The target is a bacterial DUF4240 domain-containing protein, and the sequence here may cover just one domain of it. The binding site spans helices and loops in its C-terminal half, where many acidic side chains lie among aromatic and aliphatic ones.

Target sequence: MATSLHINLNALDESFIEELRQRYGAAEVEILLTETPQDGLTEDGFWQLIECLDWENEGDDDAVIEPLVQALANLPNANIHQFEDILAEKLWLLDTGEHAEASIRDQEKDYVSVDGFLYDRCCVVANGKELYEEVLHDPSKFPTGLSFERLLSVASLAYERKTGKAFVHIPRKSYETYSNEAGWEDAD

The starting design is a helical minibinder of 90 residues: MTLDEVRQLLIRIFREEQLPVIRERAGELRSLSQILAFVRRFHDAMAEKYAGDPAIDNFFNFRNWRARRKLALDLAAIAIEELRRYRESQ

Folding the sequences together gives this model.
């Protein structure tokens, strides 16, 4: 029996390697590099897919994402992987101390919820390119009180609908809070 | 308690309390995204449950982000391995 992990090399760091060493000891590993697809999803294509979100159904997150999930399920598997890669990178770029401080400015605490900040960043992406770019370049524009966790499910739902298989793609950037180390160095 | 001691404590609690839940919900935890969401919920639940404990509050202080990042990676690795072992036994 073999364990298989799919990871983007950019997400492979010393902490991850050290934990694998601790967990598996002296086990031998095989590293397989996957081929890059020839026809890729563009930045414009990503934002066109985001526009599929059906805000007429605001309040029912499954209904809001359904057109986007279906649009992705109609695309090649590589485009679903690329959607997740682009989404993760856009969330990673917002993962900074300044954006986090702005996201909680209406709250009187110094604790940043790892769930909350991630979902707040998801809402920034879900609201489209114009807001995203404004917030990216000016953290003070980060909206408060808005979140959209369901965006994180879209690629996996589409892939599973299309293929019947689990979505195990690891994006090039981690969207997890604190993963963009350079963006947090001033918080030390 | 040091940041590392708090991290180890939280890992122990995760193993004791959450691994059985992970096995019960293995059918729901099919993607990396779903596993990471499970880990994130534990992370925030611990901050809330133990709010007021000086060592725990310090661990979750904004400036100790590296310790929280390492915890998240540790827990994800533990969850992934538990799911792998559980599924192989089915």
């Amino acid at each position: 029996m073999a364990t298989s992990l799919h990871i983007n090399l950019n997400a492979l760091d010393e902490s991850f390697i050290e934990e694998l060493r601790q967990r598996y000891g002296a086990a031998e590993v095989e590293i397989l590099l996957t081929e890059t697809p020839q026809d890729g999803l563009t930045e414009d294509g990503f934002w066109q897919l985001i526009e599929c979100l059906d805000w007429e159904n605001e309040g029912d997150d499954d209904a809001v994402i359904e057109p986007l999930v279906q649009a992705l399920a109609n695309l090649p598997n590589a485009n679903i992987h690329q959607f997740e890669d682009i989404l993760a990178e856009k969330l990673w770029l917002l993962d900074t101390g300044e954006h986090a401080e702005a996201s909680i400015r209406d709250q009187e605490k110094d604790y940043v919820s790892v769930d909350g900040f991630l979902y707040d960043r998801c809402c920034v992406v879900a609201n489209g390119k114009e807001l995203y770019e404004e917030v990216l370049h000016d953290p003070s524009k980060f909206p408060t009180g808005l979140s959209f966790e369901r965006l994180l499910s879209v690629a996996s739902l589409a892939y599973e609908r299309k293929t019947g298989k689990a979505f195990v793609h690891i994006p090039r950037k981690s969207y997890e809070t604190y993963s963009n180390e350079a963006g947090w160095e001033d918080a030390d | 308690m040091t940041l590392d001691e708090v991290r180890q404590l939280l890992i122990r609690i995760f193993r004791e309390e959450q691994l059985p839940v992970i096995r019960e919900r293995a059918g729901e935890l099919r993607s990396l995204s779903q596993i990471l969401a499970f880990v994130r919920r534990f992370h925030d639940a611990m901050a809330e449950k133990y709010a007021g404990d000086p060592a725990i509050d310090n661990f979750f202080n904004f400036r100790n982000w590296r310790a929280r990042r390492k915890l998240a990676l540790d827990l994800a690795a533990i969850a992934i391995e538990e799911l792998r072992r559980y599924r192989e036994s089915q």

All structures are modeled, and every effect on binding is an estimate that no experiment has checked. Each trial makes a mutation in the template, meaning the best design so far, and is judged against it.

Q: What does R69Y do in the binder's fourth helix?

A: It gives a predicted loss. Arg69 lies against the target's Tyr178 and forms a salt bridge with Glu181. The variant cannot be placed reliably, so its contacts are unknown, but tyrosine lacks the positive charge that probably suits this acidic patch.

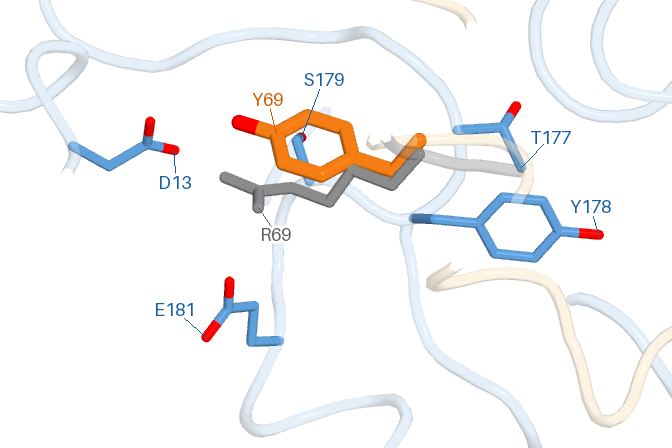
R69Y, overlaid on the template's pose near target Tyr178 and Glu181, with the old side chain gray, the new one orange and target residues blue. These views use one predicted model apiece and draw its polar contacts as dashes; only those that persist from model to model count as bonds in the text.

Q: How does D44Q, in the second helix, fare?

A: It is predicted to be deleterious. Asp44 hydrogen-bonds to the target's Tyr111 and Ser113 and to the backbone of Val114 and Asp115. Glutamine would ease the repulsion from Asp115, but may be too long for that network. The model finds no dependable binding mode for it.

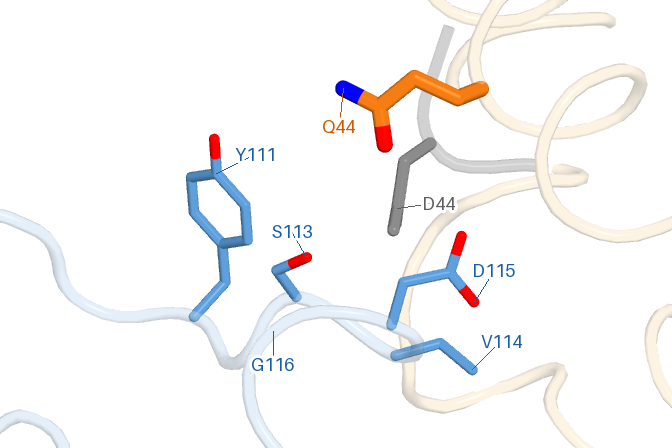
D44Q beside target Tyr111, Ser113, Val114 and Asp115.

Q: What follows when W65F puts a smaller ring on the fourth helix?

A: The variant is expected to be a weaker binder. Trp65 rests against the target's Tyr178, Glu181 and Trp184 and hydrogen-bonds to Asp188. Phenylalanine offers less surface and no side-chain donor, a plausible explanation, though its placement is uncertain.

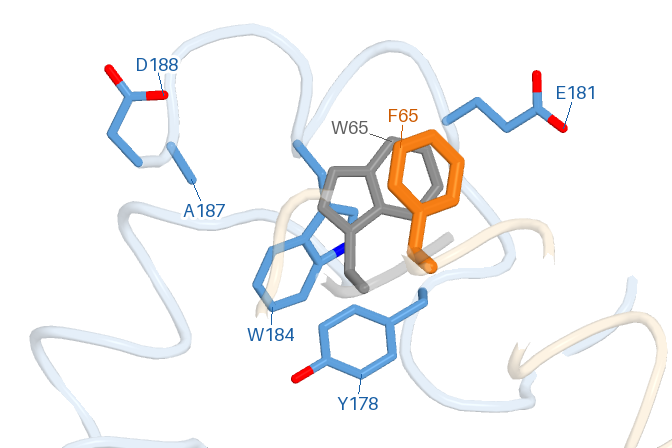
W65F among target Tyr178, Glu181, Trp184 and Asp188.

Q: And R66N, one residue along?

A: This is computed to be unfavorable. Arg66 pairs with Asp188, the target's last residue. No reliable complex emerges for the variant, but a short, neutral asparagine could not keep that salt bridge.

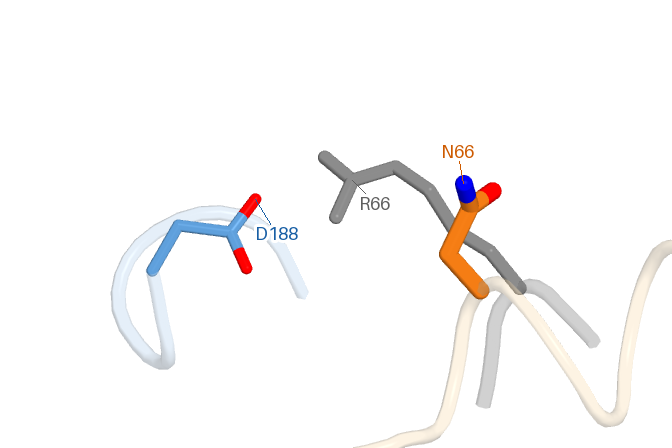
R66N with target Asp188.

Q: What is the effect of R30H, in the loop before the second helix?

A: By the model, the design becomes less likely to bind. Arg30 forms a salt bridge with the target's Glu160. Histidine, shorter and mostly uncharged, is presumably a poorer partner, although its contacts remain unresolved.

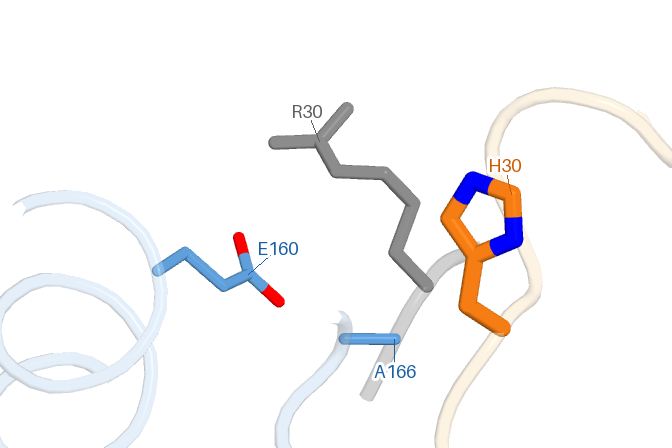
R30H near target Glu160 and Ala166.

Q: How does H43M, on the second helix, compare with the template?

A: The result is a predicted loss. His43 touches the target's Val114, which methionine could in principle do too. With no trustworthy structure of the variant complex, the contacts do not explain this outcome.

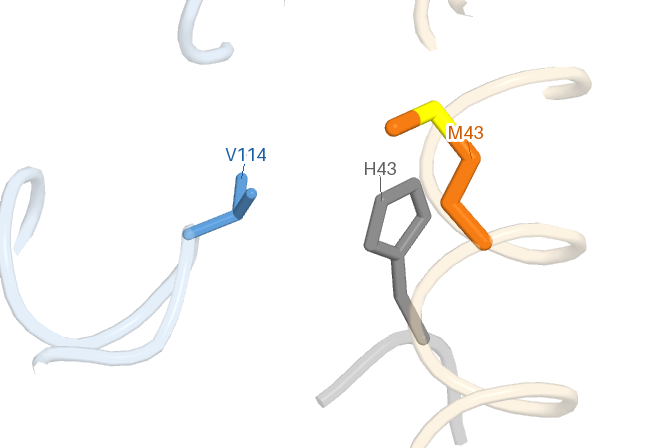
H43M next to target Val114.

Q: What about A47Q, a turn further on?

A: It is computed to be unfavorable. Ala47 sits against the target's Tyr111, where there may be room for little more than a methyl group. Crowding is only an inference, since the variant's docking is uncertain.

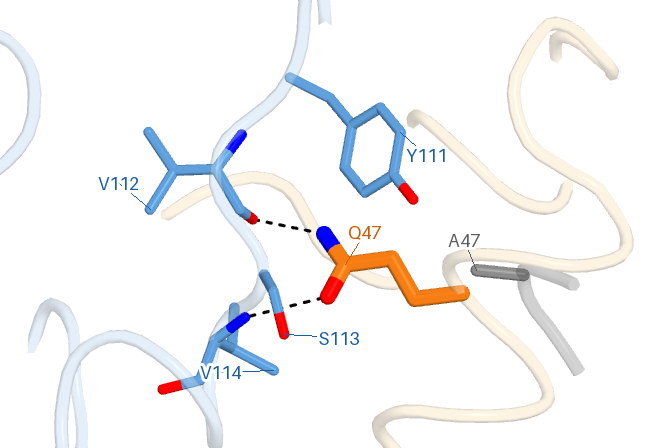
A47Q alongside target Tyr111 through Val114.

Q: What happens with R40M, also on the second helix?

A: A weaker binder is expected. Arg40 lies along the target's Val114 and Leu118 and forms salt bridges with Asp115 and Glu176. Methionine keeps a long nonpolar chain but gives up the charge, the likely cost. The model does not settle on a position for this variant.

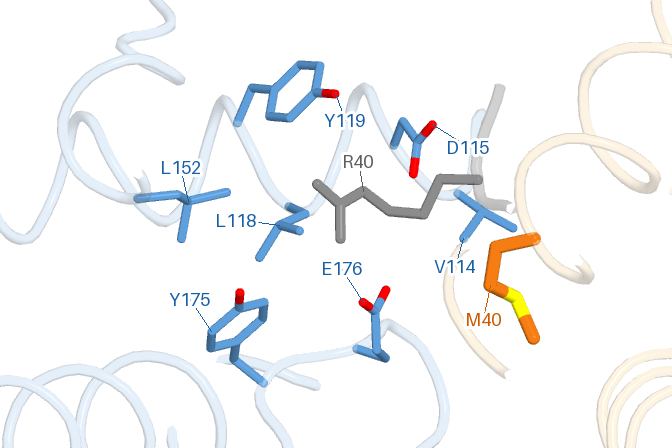
R40M among target Val114, Asp115, Leu118 and Glu176.

Q: What does L36Q do, a turn earlier on that helix?

A: It gives a predicted gain and becomes the template. Gln36 rests against the target's Glu176, as leucine did, and the binder's Arg40 picks up a hydrogen bond to target Tyr119. A polar amide is probably a better neighbor for a carboxylate than a hydrocarbon is.

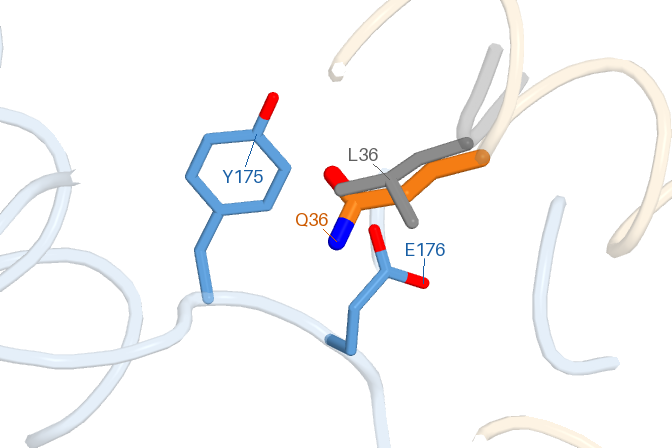
L36Q beside target Tyr175 and Glu176.

Q: How does S33Q fare, near the start of the second helix?

A: It is predicted to be strongly beneficial, and joins L36Q in the template. Ser33 only grazes the target's Leu152 and Tyr175, whereas Gln33 hydrogen-bonds to the backbone of target His169. The longer reach seems to matter more than the bond between binder Arg40 and target Tyr119, which disappears.

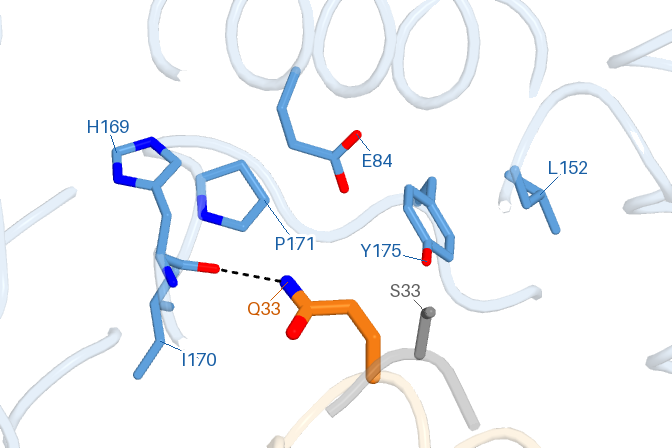
S33Q with target Leu152, His169 and Tyr175.

Q: What comes of R68Q, in the fourth helix?

A: The predicted gain is large, and the mutation is carried forward. Arg68 touches the target's Tyr111 and hydrogen-bonds to Tyr178 and the Val112 backbone. Gln68 simply leans on Tyr178, while the binder's Phe62 gains contact with target Glu101. The contacts do not readily explain so large an effect, though a smaller side chain may let the surrounding surfaces fit better.

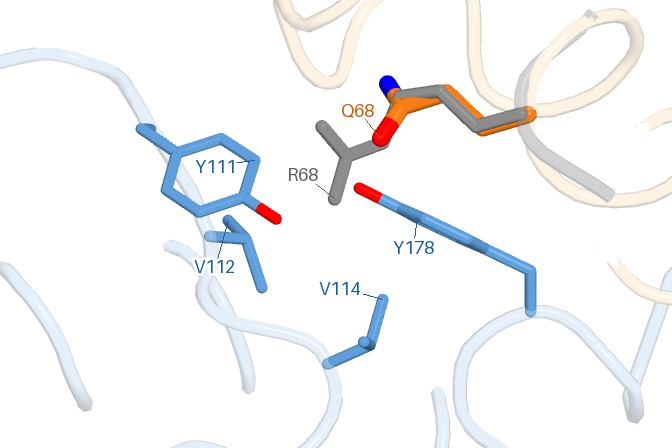
R68Q near target Tyr111, Val112 and Tyr178.

Q: What does R63L do in the loop before the fourth helix?

A: It is predicted to be neutral, so the template keeps Arg63. Arginine merely brushes the target's Ala187 and Asp188, while leucine settles against Ala187. Binder Ser31 and Trp65 gain contact with target Val168 and Glu185, respectively, but binder Phe62 leaves Ala187 and Arg69 loses its salt bridge to target Glu181. These shifts appear to cancel.

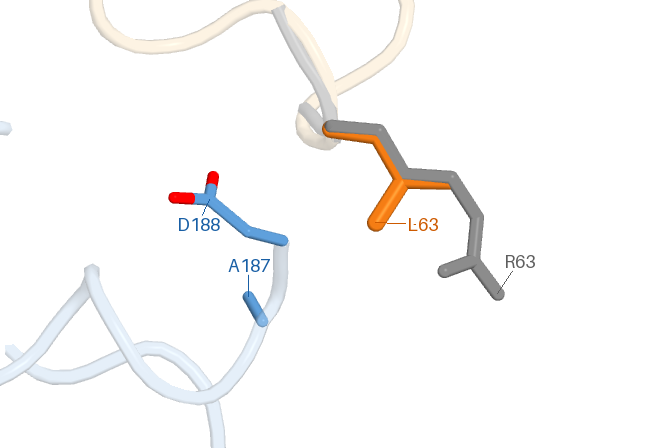
R63L beside target Ala187 and Asp188.

Q: What if D44L places a nonpolar side chain on the second helix?

A: The variant is less likely to bind, by the model. Leu44 touches the target's Asp115 but makes none of aspartate's hydrogen bonds, and binder Arg40 loses its salt bridge to Asp115. New hydrogen bonds from binder Gln33 to target Glu84 and from binder Arg69 to target Ser179 apparently do not compensate. Together with D44Q, this suggests a need for a short hydrogen-bond acceptor.

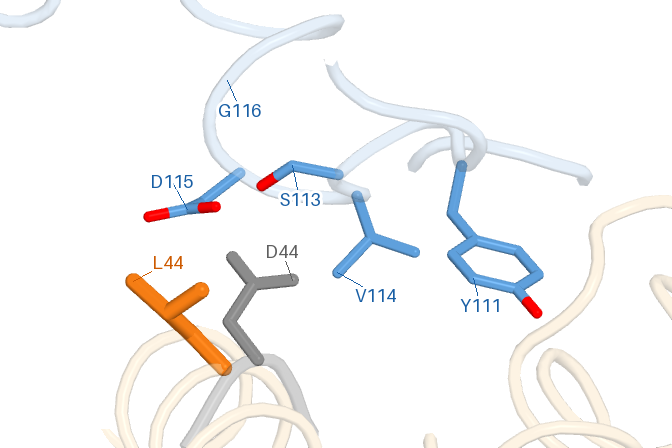
D44L with target Tyr111, Ser113, Val114 and Asp115.

Q: How does Q68Y, an aromatic ring on the fourth helix, turn out?

A: It is computed to be highly unfavorable. Tyr68 keeps glutamine's contact with the target's Tyr178 and adds Val114, but binder Asp44 and Arg69 lose their packing against target Tyr111 and Tyr178, respectively. Since arginine also ranks far below glutamine, bulk here may disturb the neighbors.

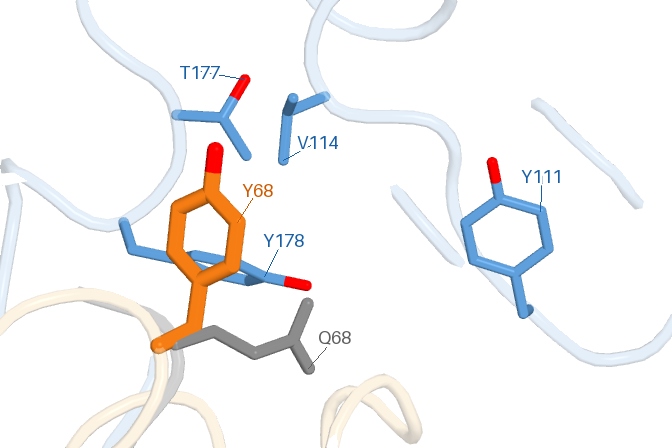
Q68Y near target Tyr111, Val114 and Tyr178.

Q: What is the effect of R40K, which keeps the charge on the second helix?

A: A much weaker binder is expected. Lys40 retains the salt bridge to the target's Glu176 but loses the one to Asp115, along with the Leu118 contact. Binder Gln33 also lets go of target His169. With methionine disfavored too, arginine's broad, charged guanidinium group seems necessary to span both acids.

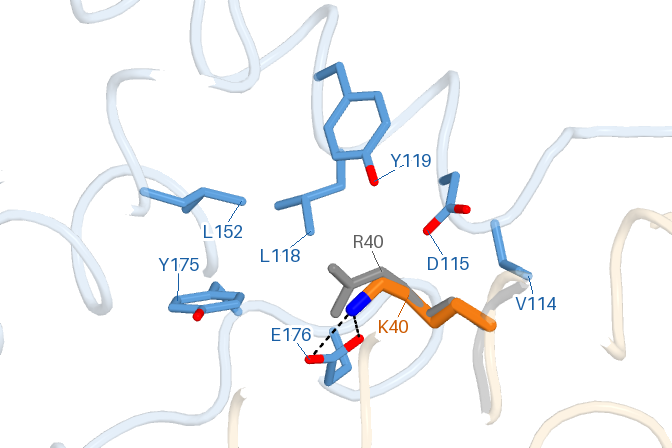
R40K among target Val114, Asp115, Leu118 and Glu176.

The best design overall carries S33Q/L36Q/R68Q. Its interface is modeled with confidence, and it is expected to be a much stronger binder than the starting design.

Final sequence: MTLDEVRQLLIRIFREEQLPVIRERAGELRSLQQIQAFVRRFHDAMAEKYAGDPAIDNFFNFRNWRAQRKLALDLAAIAIEELRRYRESQ

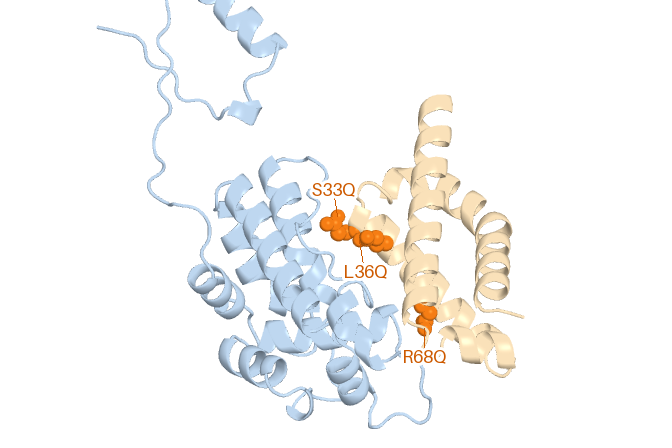
The final complex, with the target pale blue, the binder pale orange and the S33Q/L36Q/R68Q side chains as orange spheres.

Q: What does this target want from a binder?

A: The predictions favor arginines facing its acids: binder Arg40 between Asp115 and Glu176, Arg30 at Glu160, Arg66 at Asp188 and Arg69 at Glu181. They also favor the binder's Asp44 for hydrogen bonds to the target's Tyr111 to Asp115 stretch, with His43 and a small Ala47 alongside, and the large Trp65 ring against target Tyr178 and Trp184.

Glutamine is preferred at binder position 33, where it reaches the target's backbone, at 36 beside an acid, and at 68 against a tyrosine. By the model, the things to avoid are neutralizing the salt bridges, substituting lysine at 40, putting a longer or nonpolar side chain at 44, and adding bulk at 47 or 68.